# Minibinder designs against a putative pterin-4-alpha-carbinolamine dehydratase

The target is a putative pterin-4-alpha-carbinolamine dehydratase from Saccharophagus degradans.

Target sequence: MTDLYQQTCEVCRADAPRVPVDEAEVMLEEIPLWRIQQQEGVKQLARNFKFKNFIEALAFTNTVANLAEEEGHHPKLVLEWGSVEVVWWTHKIKGLHKNDFVMAAKTDKLYEG

Starting binder: SARRMRELMRQLYELYLRAQARGADAQIEVRPRPPAGELTPEQEEQARVYRELAAYYRRRDRKFFEWSQ

Co-folded model of the target and the binder:
Amino acid sequence: MTDLYQQTCEVCRADAPRVPVDEAEVMLEEIPLWRIQQQEGVKQLARNFKFKNFIEALAFTNTVANLAEEEGHHPKLVLEWGSVEVVWWTHKIKGLHKNDFVMAAKTDKLYEG
Amino acid sequence: SARRMRELMRQLYELYLRAQARGADAQIEVRPRPPAGELTPEQEEQARVYRELAAYYRRRDRKFFEWSQ
């Protein structure tokens, strides 16, 4: 059985179904610091990461953006003083795909070191 | 250090431009608000360098640097 952070993103077709609530709840157990939020009816995974200063937050933002380039799946990143908000969702399906949970788990690993 | 911050911001802006070229799938926003209260000397230096960078990038792409002010 492969943990989320070890997986890679797969091609998401525009007609792929959104992750059902029960499956999302299971995957959230691996990423317990993330929350599901909704913006204009679109479900998203969000977590705010804290840092002691702006340079460390900026460096983390770059690291996540590079991961996004490598996997071909991109988040919303909001860089603030001492924090980075990271938001994953899949635009094609206007909601959550397994890829979003995979990326959230990988994002956690970048933060943990 | 001011040099490290400038280099990191330049790298982030390049990543932002690549994301923009792919359309609206990704968003990178910079909204730094200094901490409330007295700043340490290190925080004051970072705030000063940030103000320089904000002015520079604001002329190029206001969406990349959204202001809370």
């Amino acid at each position: 059985m492969t943990d989320l952070y070890q997986q890679t993103c797969e091609v998401c077709r525009a007609d792929a179904p959104r992750v059902p609530v029960d499956e999302a709840e299971v995957m959230l157990e691996e990423i317990p610091l993330w929350r599901i939020q909704q913006q204009e009816g679109v479900k998203q995974l969000a977590r705010n990461f804290k840092f002691k200063n702006f340079i460390e937050a900026l460096a983390f933002t770059n690291t996540v953006a590079n991961l996004a380039e490598e996997e071909g799946h991109h988040p919303k990143l909001v860089l603030e003083w001492g924090s980075v908000e990271v938001v994953w969702w899949t635009h094609k399906i206007k909601g959550l795909h397994k890829n979003d949970f995979v990326m959230a788990a990988k994002t956690d690993k970048l933060y943990e070191g | 250090s001011a040099r490290r911050m400038r280099e990191l911001m330049r790298q982030l802006y390049e990543l932002y431009l690549r994301a923009q070229a792919r359309g609206a799938d990704a968003q990178i926003e910079v909204r730094p608000r200094p901490p409330a209260g007295e700043l340490t000397p290190e925080q004051e230096e970072q705030a000063r360098v940030y103000r320089e960078l904000a002015a520079y990038y604001r002329r190029r792409d206001r969406k990349f640097f959204e202001w809370s002010q």

All structures and outcomes are computed predictions, unconfirmed by experiment.

## Leu8→Thr + Arg31→Met + Gln43→Leu

Put simply, these swaps are predicted to make the binder stick much less tightly. In the starting binder, Leu8 in helix 1 rests against target Leu58 and Ala59, loop residue Arg31 lies over target Val78 and Glu80, and Gln43 in helix 2 grazes target Trp81. The variant cannot be placed reliably, so the cause is unclear. The starting design remains the parent.

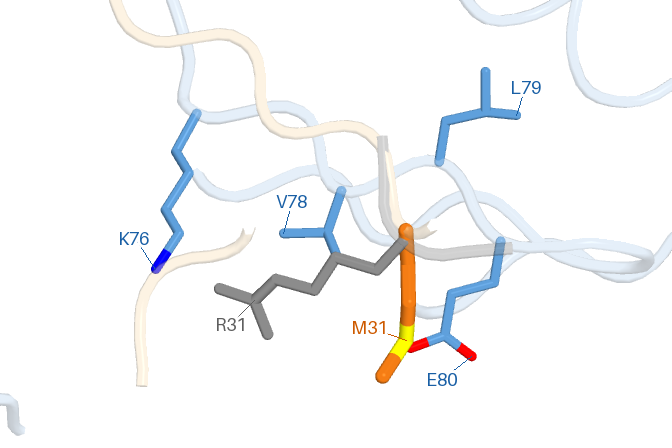
Arg31→Met (old side chain gray, new orange) beside target Lys76, Val78, Leu79 and Glu80 (blue). The close-ups each come from a single predicted structure, whose polar contacts are dashed; the discussion ignores those that don't recur across predictions.

## Leu8→Glu + Asp25→Pro + Tyr50→Leu

Predicted affinity after these swaps is improved. Binder Glu8 keeps leucine's contacts and adds a hydrogen bond to target Asn62. Leu50 in helix 2 touches target Trp81 as well as Phe54, while loop residue Pro25 makes no lasting contact. Either added contact could help, but neither is isolated. This design becomes the parent.

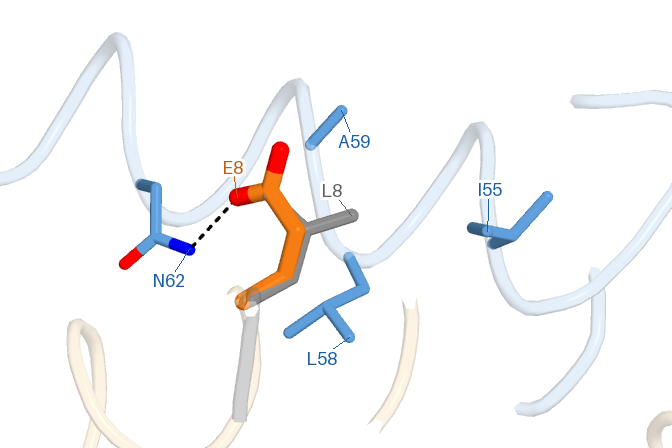
Leu8→Glu beside target Ile55, Leu58, Ala59 and Asn62.

## Glu29→Val + Pro34→Leu + Leu50→Tyr

As a result of these swaps, modelled affinity holds. Val29 in the binder's strand loses the salt bridge to target Lys76 but keeps its backbone pairing. Binder Leu34 still meets target Trp81, whereas Tyr50 does not. A new salt bridge from binder Arg33 to target Glu80 may compensate. The parent stays.

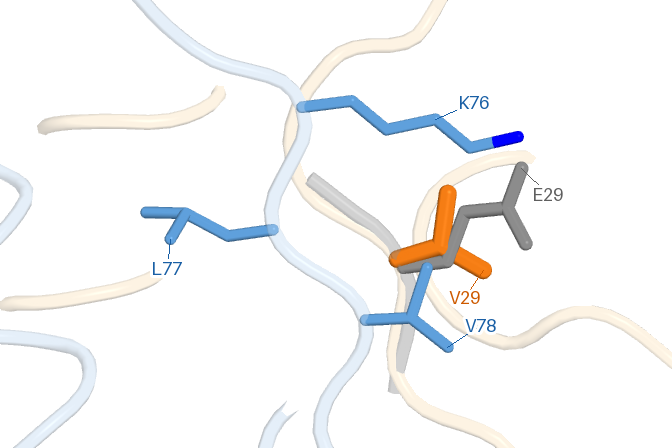
Glu29→Val beside target Lys76, Leu77 and Val78.

## Glu8→Ile + Glu29→Asp

These swaps are predicted to loosen binding. Binder Ile8 loses hydrogen bonding to target Asn62, and the shorter Asp29 no longer bridges to target Lys76. Binder Leu12 also loses packing against target Leu58 and Asn62, perhaps because a β-branched neighbour unsettles the helix. Neither swap is kept.

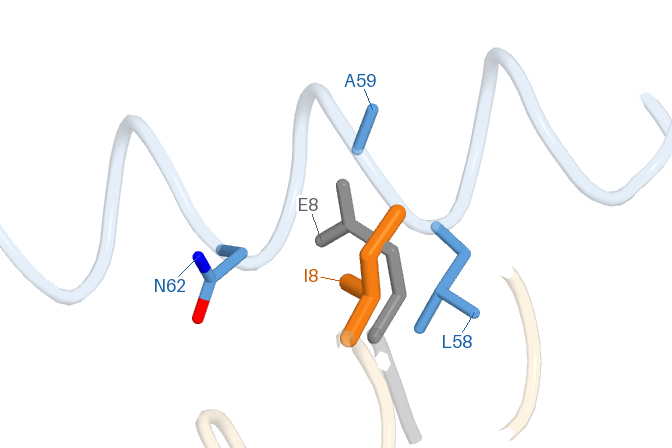
Glu8→Ile beside target Leu58, Ala59 and Asn62.

## Gln27→Phe + Ile28→Leu + Ala47→Ile

Computed affinity after these swaps is about unchanged. Binder Phe27 keeps the backbone hydrogen bond to target Leu77, which Leu28 now contacts more fully, and binder Ile47 sits against target Trp81 as alanine does. The extra hydrophobic bulk brings no net gain, and the parent stays.

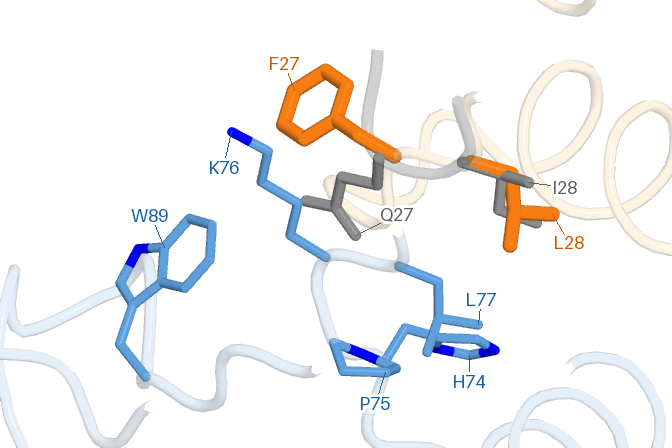
Gln27→Phe + Ile28→Leu beside target His74, Pro75, Lys76, Leu77 and Trp89.

## Arg31→Tyr + Pro35→Tyr

As a result of these loop swaps, predicted affinity decreases. Binder Tyr31 keeps arginine's packing but gives up the salt bridge to target Glu80. Binder Tyr35 stays against target Trp81 and even bonds to its backbone, so any cost there may come from losing proline's rigidity. The parent is retained.

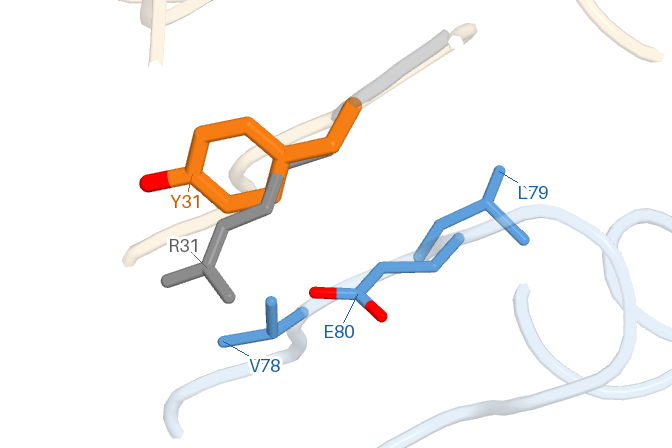
Arg31→Tyr beside target Val78, Leu79 and Glu80.

## Ser1→Ile + Glu8→Ser + Arg22→Lys

Put simply, this binder is expected to stick less tightly. Its first residue only brushes target Ile55 either way. The short Ser8 loses target Ala59 and the side-chain bond to target Asn62. Binder Lys22 preserves the salt bridge to target Glu69 but loses target His74, which arginine's flat guanidinium can both lie against and bond to. The swaps are dropped.

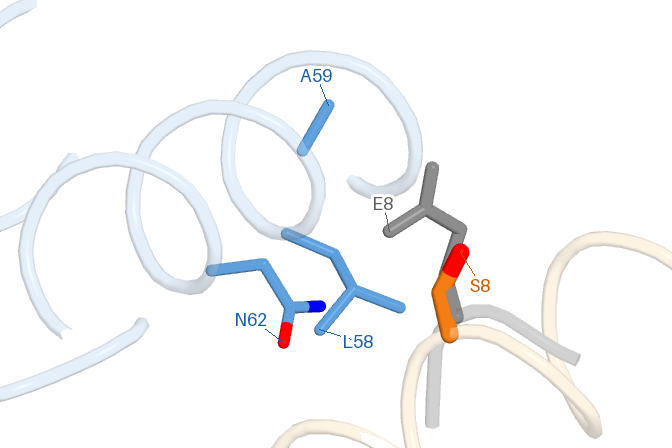
Glu8→Ser beside target Leu58, Ala59 and Asn62.

## Leu12→Met + Arg22→His + Leu50→Lys

Predicted affinity after these swaps is greatly reduced. Binder His22, shorter and mostly uncharged, holds neither Glu69 nor His74 of the target. Met12 trades target Asn62 for Leu79, and Lys50 loses target Trp81 while bringing charge to an aromatic patch. The damage may be spread across these sites, and the parent stays.

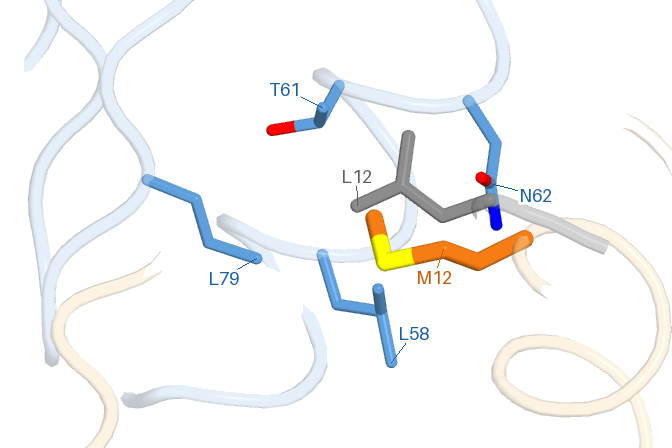
Leu12→Met beside target Leu58, Thr61, Asn62 and Leu79.

## Leu12→Glu + Leu15→Met + Arg22→Asn

As a result of these helix 1 swaps, modelled affinity falls sharply. No dependable complex emerges, so only the parent offers clues. Its Leu12 nestles against target Leu58, Thr61 and Asn62, where burying a carboxylate is probably costly. Its Leu15 covers target Ala65 and Glu69, and asparagine cannot replace the salt bridge from binder Arg22. Nothing carries forward.

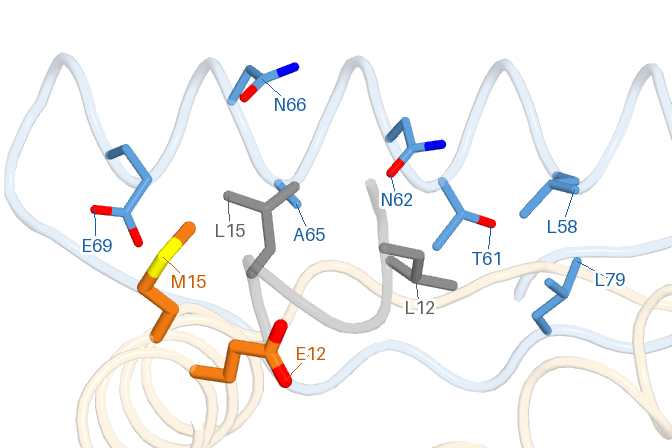
Leu12→Glu + Leu15→Met, laid onto the parent's pose, beside target Leu58, Thr61, Asn62, Ala65 and Glu69.

## Ile28→Leu + Pro35→Arg + Gln46→Gly

These swaps are predicted to make the binder stick far less tightly. In the parent, Gln46 in helix 2 fits among target Asn53, Ile55 and Trp81 and bonds to the target backbone at Phe54 and Ile55. Glycine keeps almost none of this and may weaken the helix. Binder positions 35 and 47 also lose target Trp81. Leu28, tolerated earlier, is the least likely cause. The parent stays.

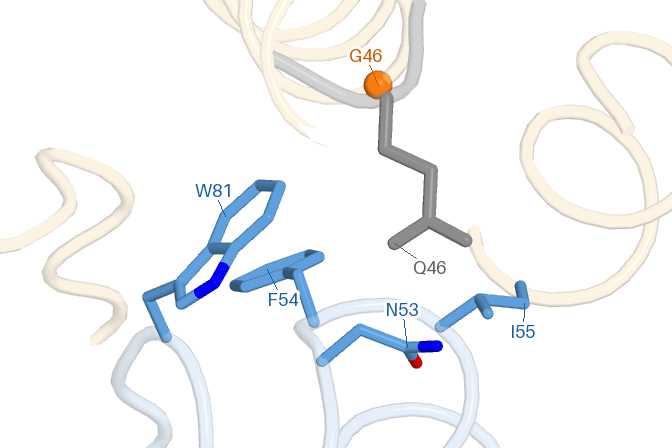
Gln46→Gly beside target Asn53, Phe54, Ile55 and Trp81.

## Arg31→Tyr + Arg33→Tyr

Expected affinity after these swaps is essentially unchanged. Binder Tyr31 again loses the salt bridge to target Glu80, and loop position 33 still only skims target Trp81. That bridge appears dispensable, which casts suspicion on Pro35→Tyr in the earlier pairing. The parent is retained.

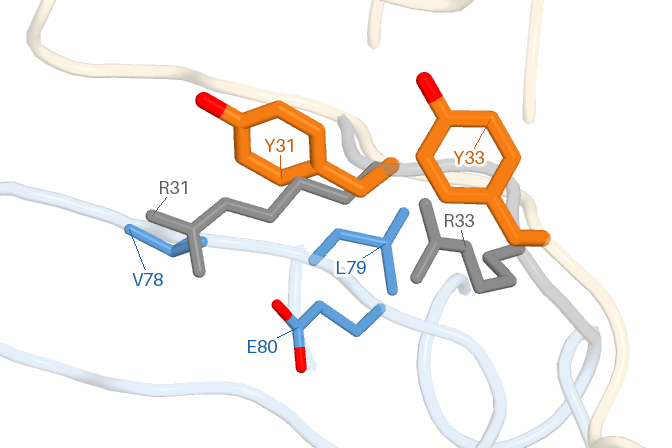
Arg31→Tyr + Arg33→Tyr beside target Val78, Leu79 and Glu80.

## Gln43→Glu + Glu66→Gln

As a result of these swaps, predicted affinity increases. The contacts do not explain why. Binder Glu43 stays against target Trp81 but loses a hydrogen bond to the backbone of target Lys52, and binder Gln66, near the C-terminus, has no consistent partner. Binder Arg31 even leaves target Glu80 and sits near the like-charged target Lys76. This design becomes the parent.

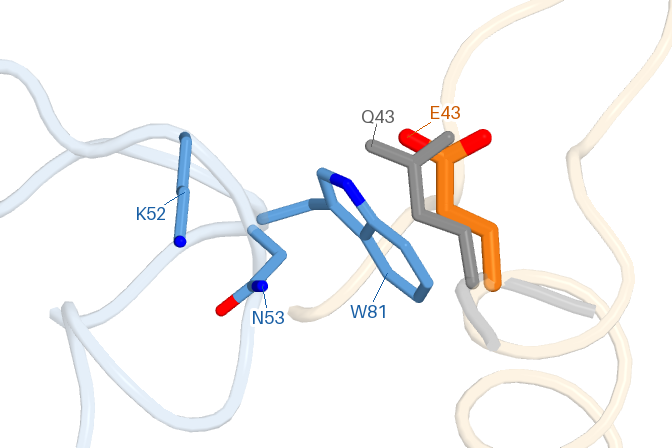
Gln43→Glu beside target Lys52, Asn53 and Trp81.

## Glu42→Asp + Leu50→Tyr

Put simply, these helix 2 swaps weaken predicted binding. Binder position 42 makes no stable contact either way, while Tyr50 keeps target Phe54 but loses Trp81. Leucine may fit these rings better, though the same reversal appears in an earlier neutral design, so context seems to matter. The parent stays.

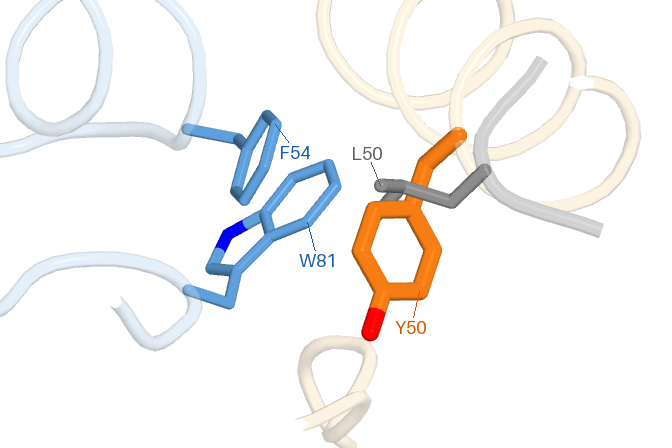
Leu50→Tyr beside target Phe54 and Trp81.

## Arg4→Val + Gln27→Val

Modelled affinity after these swaps is about the same. Val4 in helix 1 still touches target Ile55, and binder Val27 bonds to target Leu77 through its backbone, which requires no particular side chain. The salt bridge from binder Glu29 to target Lys76 disappears at no evident cost. Neither swap is kept.

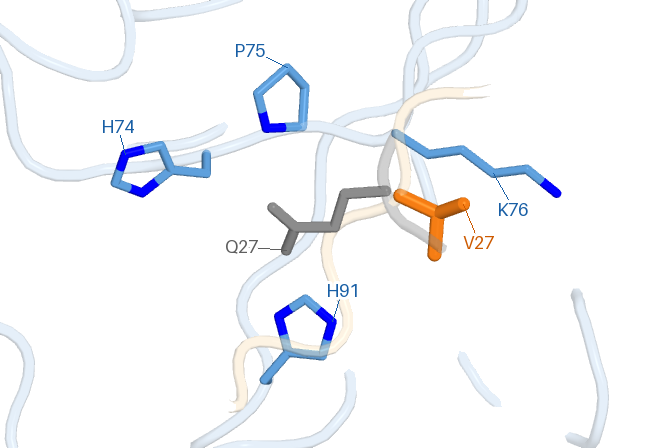
Gln27→Val beside target His74, Pro75, Lys76 and His91.

## Glu8→His + Gln11→Ser + Gln27→Glu

As a result of these swaps, computed affinity holds. Binder His8 keeps target Leu58 but loses Ala59 and glutamate's side-chain bond to target Asn62, so that bond appears nonessential. Ser11 in helix 1 hardly reaches target Asn62, and binder Glu27 retains its backbone pairing. The parent stays.

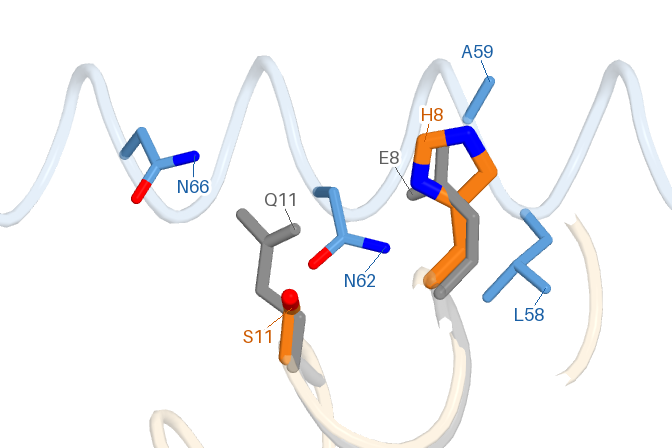
Glu8→His + Gln11→Ser beside target Leu58, Ala59, Asn62 and Asn66.

## Gln11→Ser + Arg33→Val + Gln46→Val

This binder is predicted to stick much as before. Its Ser11 and Val33 make only glancing contacts. Val46 gives up glutamine's hydrogen bonds yet lies against target Phe54 and Trp81. Set beside the glycine design, this suggests that packing matters more here than hydrogen bonding. The parent is retained.

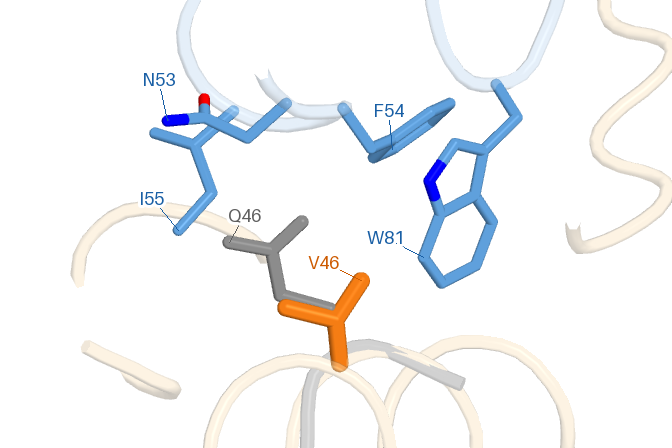
Gln46→Val beside target Asn53, Phe54, Ile55 and Trp81.

## The final design

The best design carries Leu8→Glu + Asp25→Pro + Gln43→Glu + Tyr50→Leu + Glu66→Gln. It is predicted to bind far better than the start, with a confidently modelled interface.

Final binder: SARRMREEMRQLYELYLRAQARGAPAQIEVRPRPPAGELTPEEEEQARVLRELAAYYRRRDRKFFQWSQ

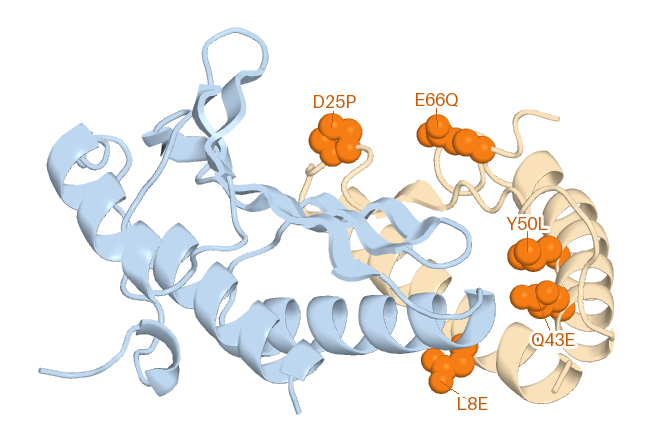
The final complex, with the target pale blue, the binder pale orange and side chains that differ from the start as orange spheres.

## What this target wants

Because every design combines swaps, preferences at single positions are inferences. Along binder helix 1, the predictions favor keeping hydrophobic Leu12 and Leu15 against the target helix, and Arg22 reaching target Glu69 and His74. Every design that replaces Leu12 or Arg22 fares worse. Binder position 8 does well with glutamate and tolerates histidine, while serine, threonine and isoleucine appear only in poorer designs.

Around target Phe54 and Trp81, the predictions favor a binder with proline at 35, a side chain that can pack at 46, such as glutamine or valine, and probably leucine at 50. Glycine at 46 and lysine at 50 are best avoided. Binder Glu43 and Gln66 are favored as a pair, for reasons the contacts leave open.

Binder positions 27, 29 and 31 pair with target Leu77 and Leu79 through the backbone and accept several side chains. The predictions favor preserving that pairing, and show little dependence on salt bridges to target Lys76 or Glu80.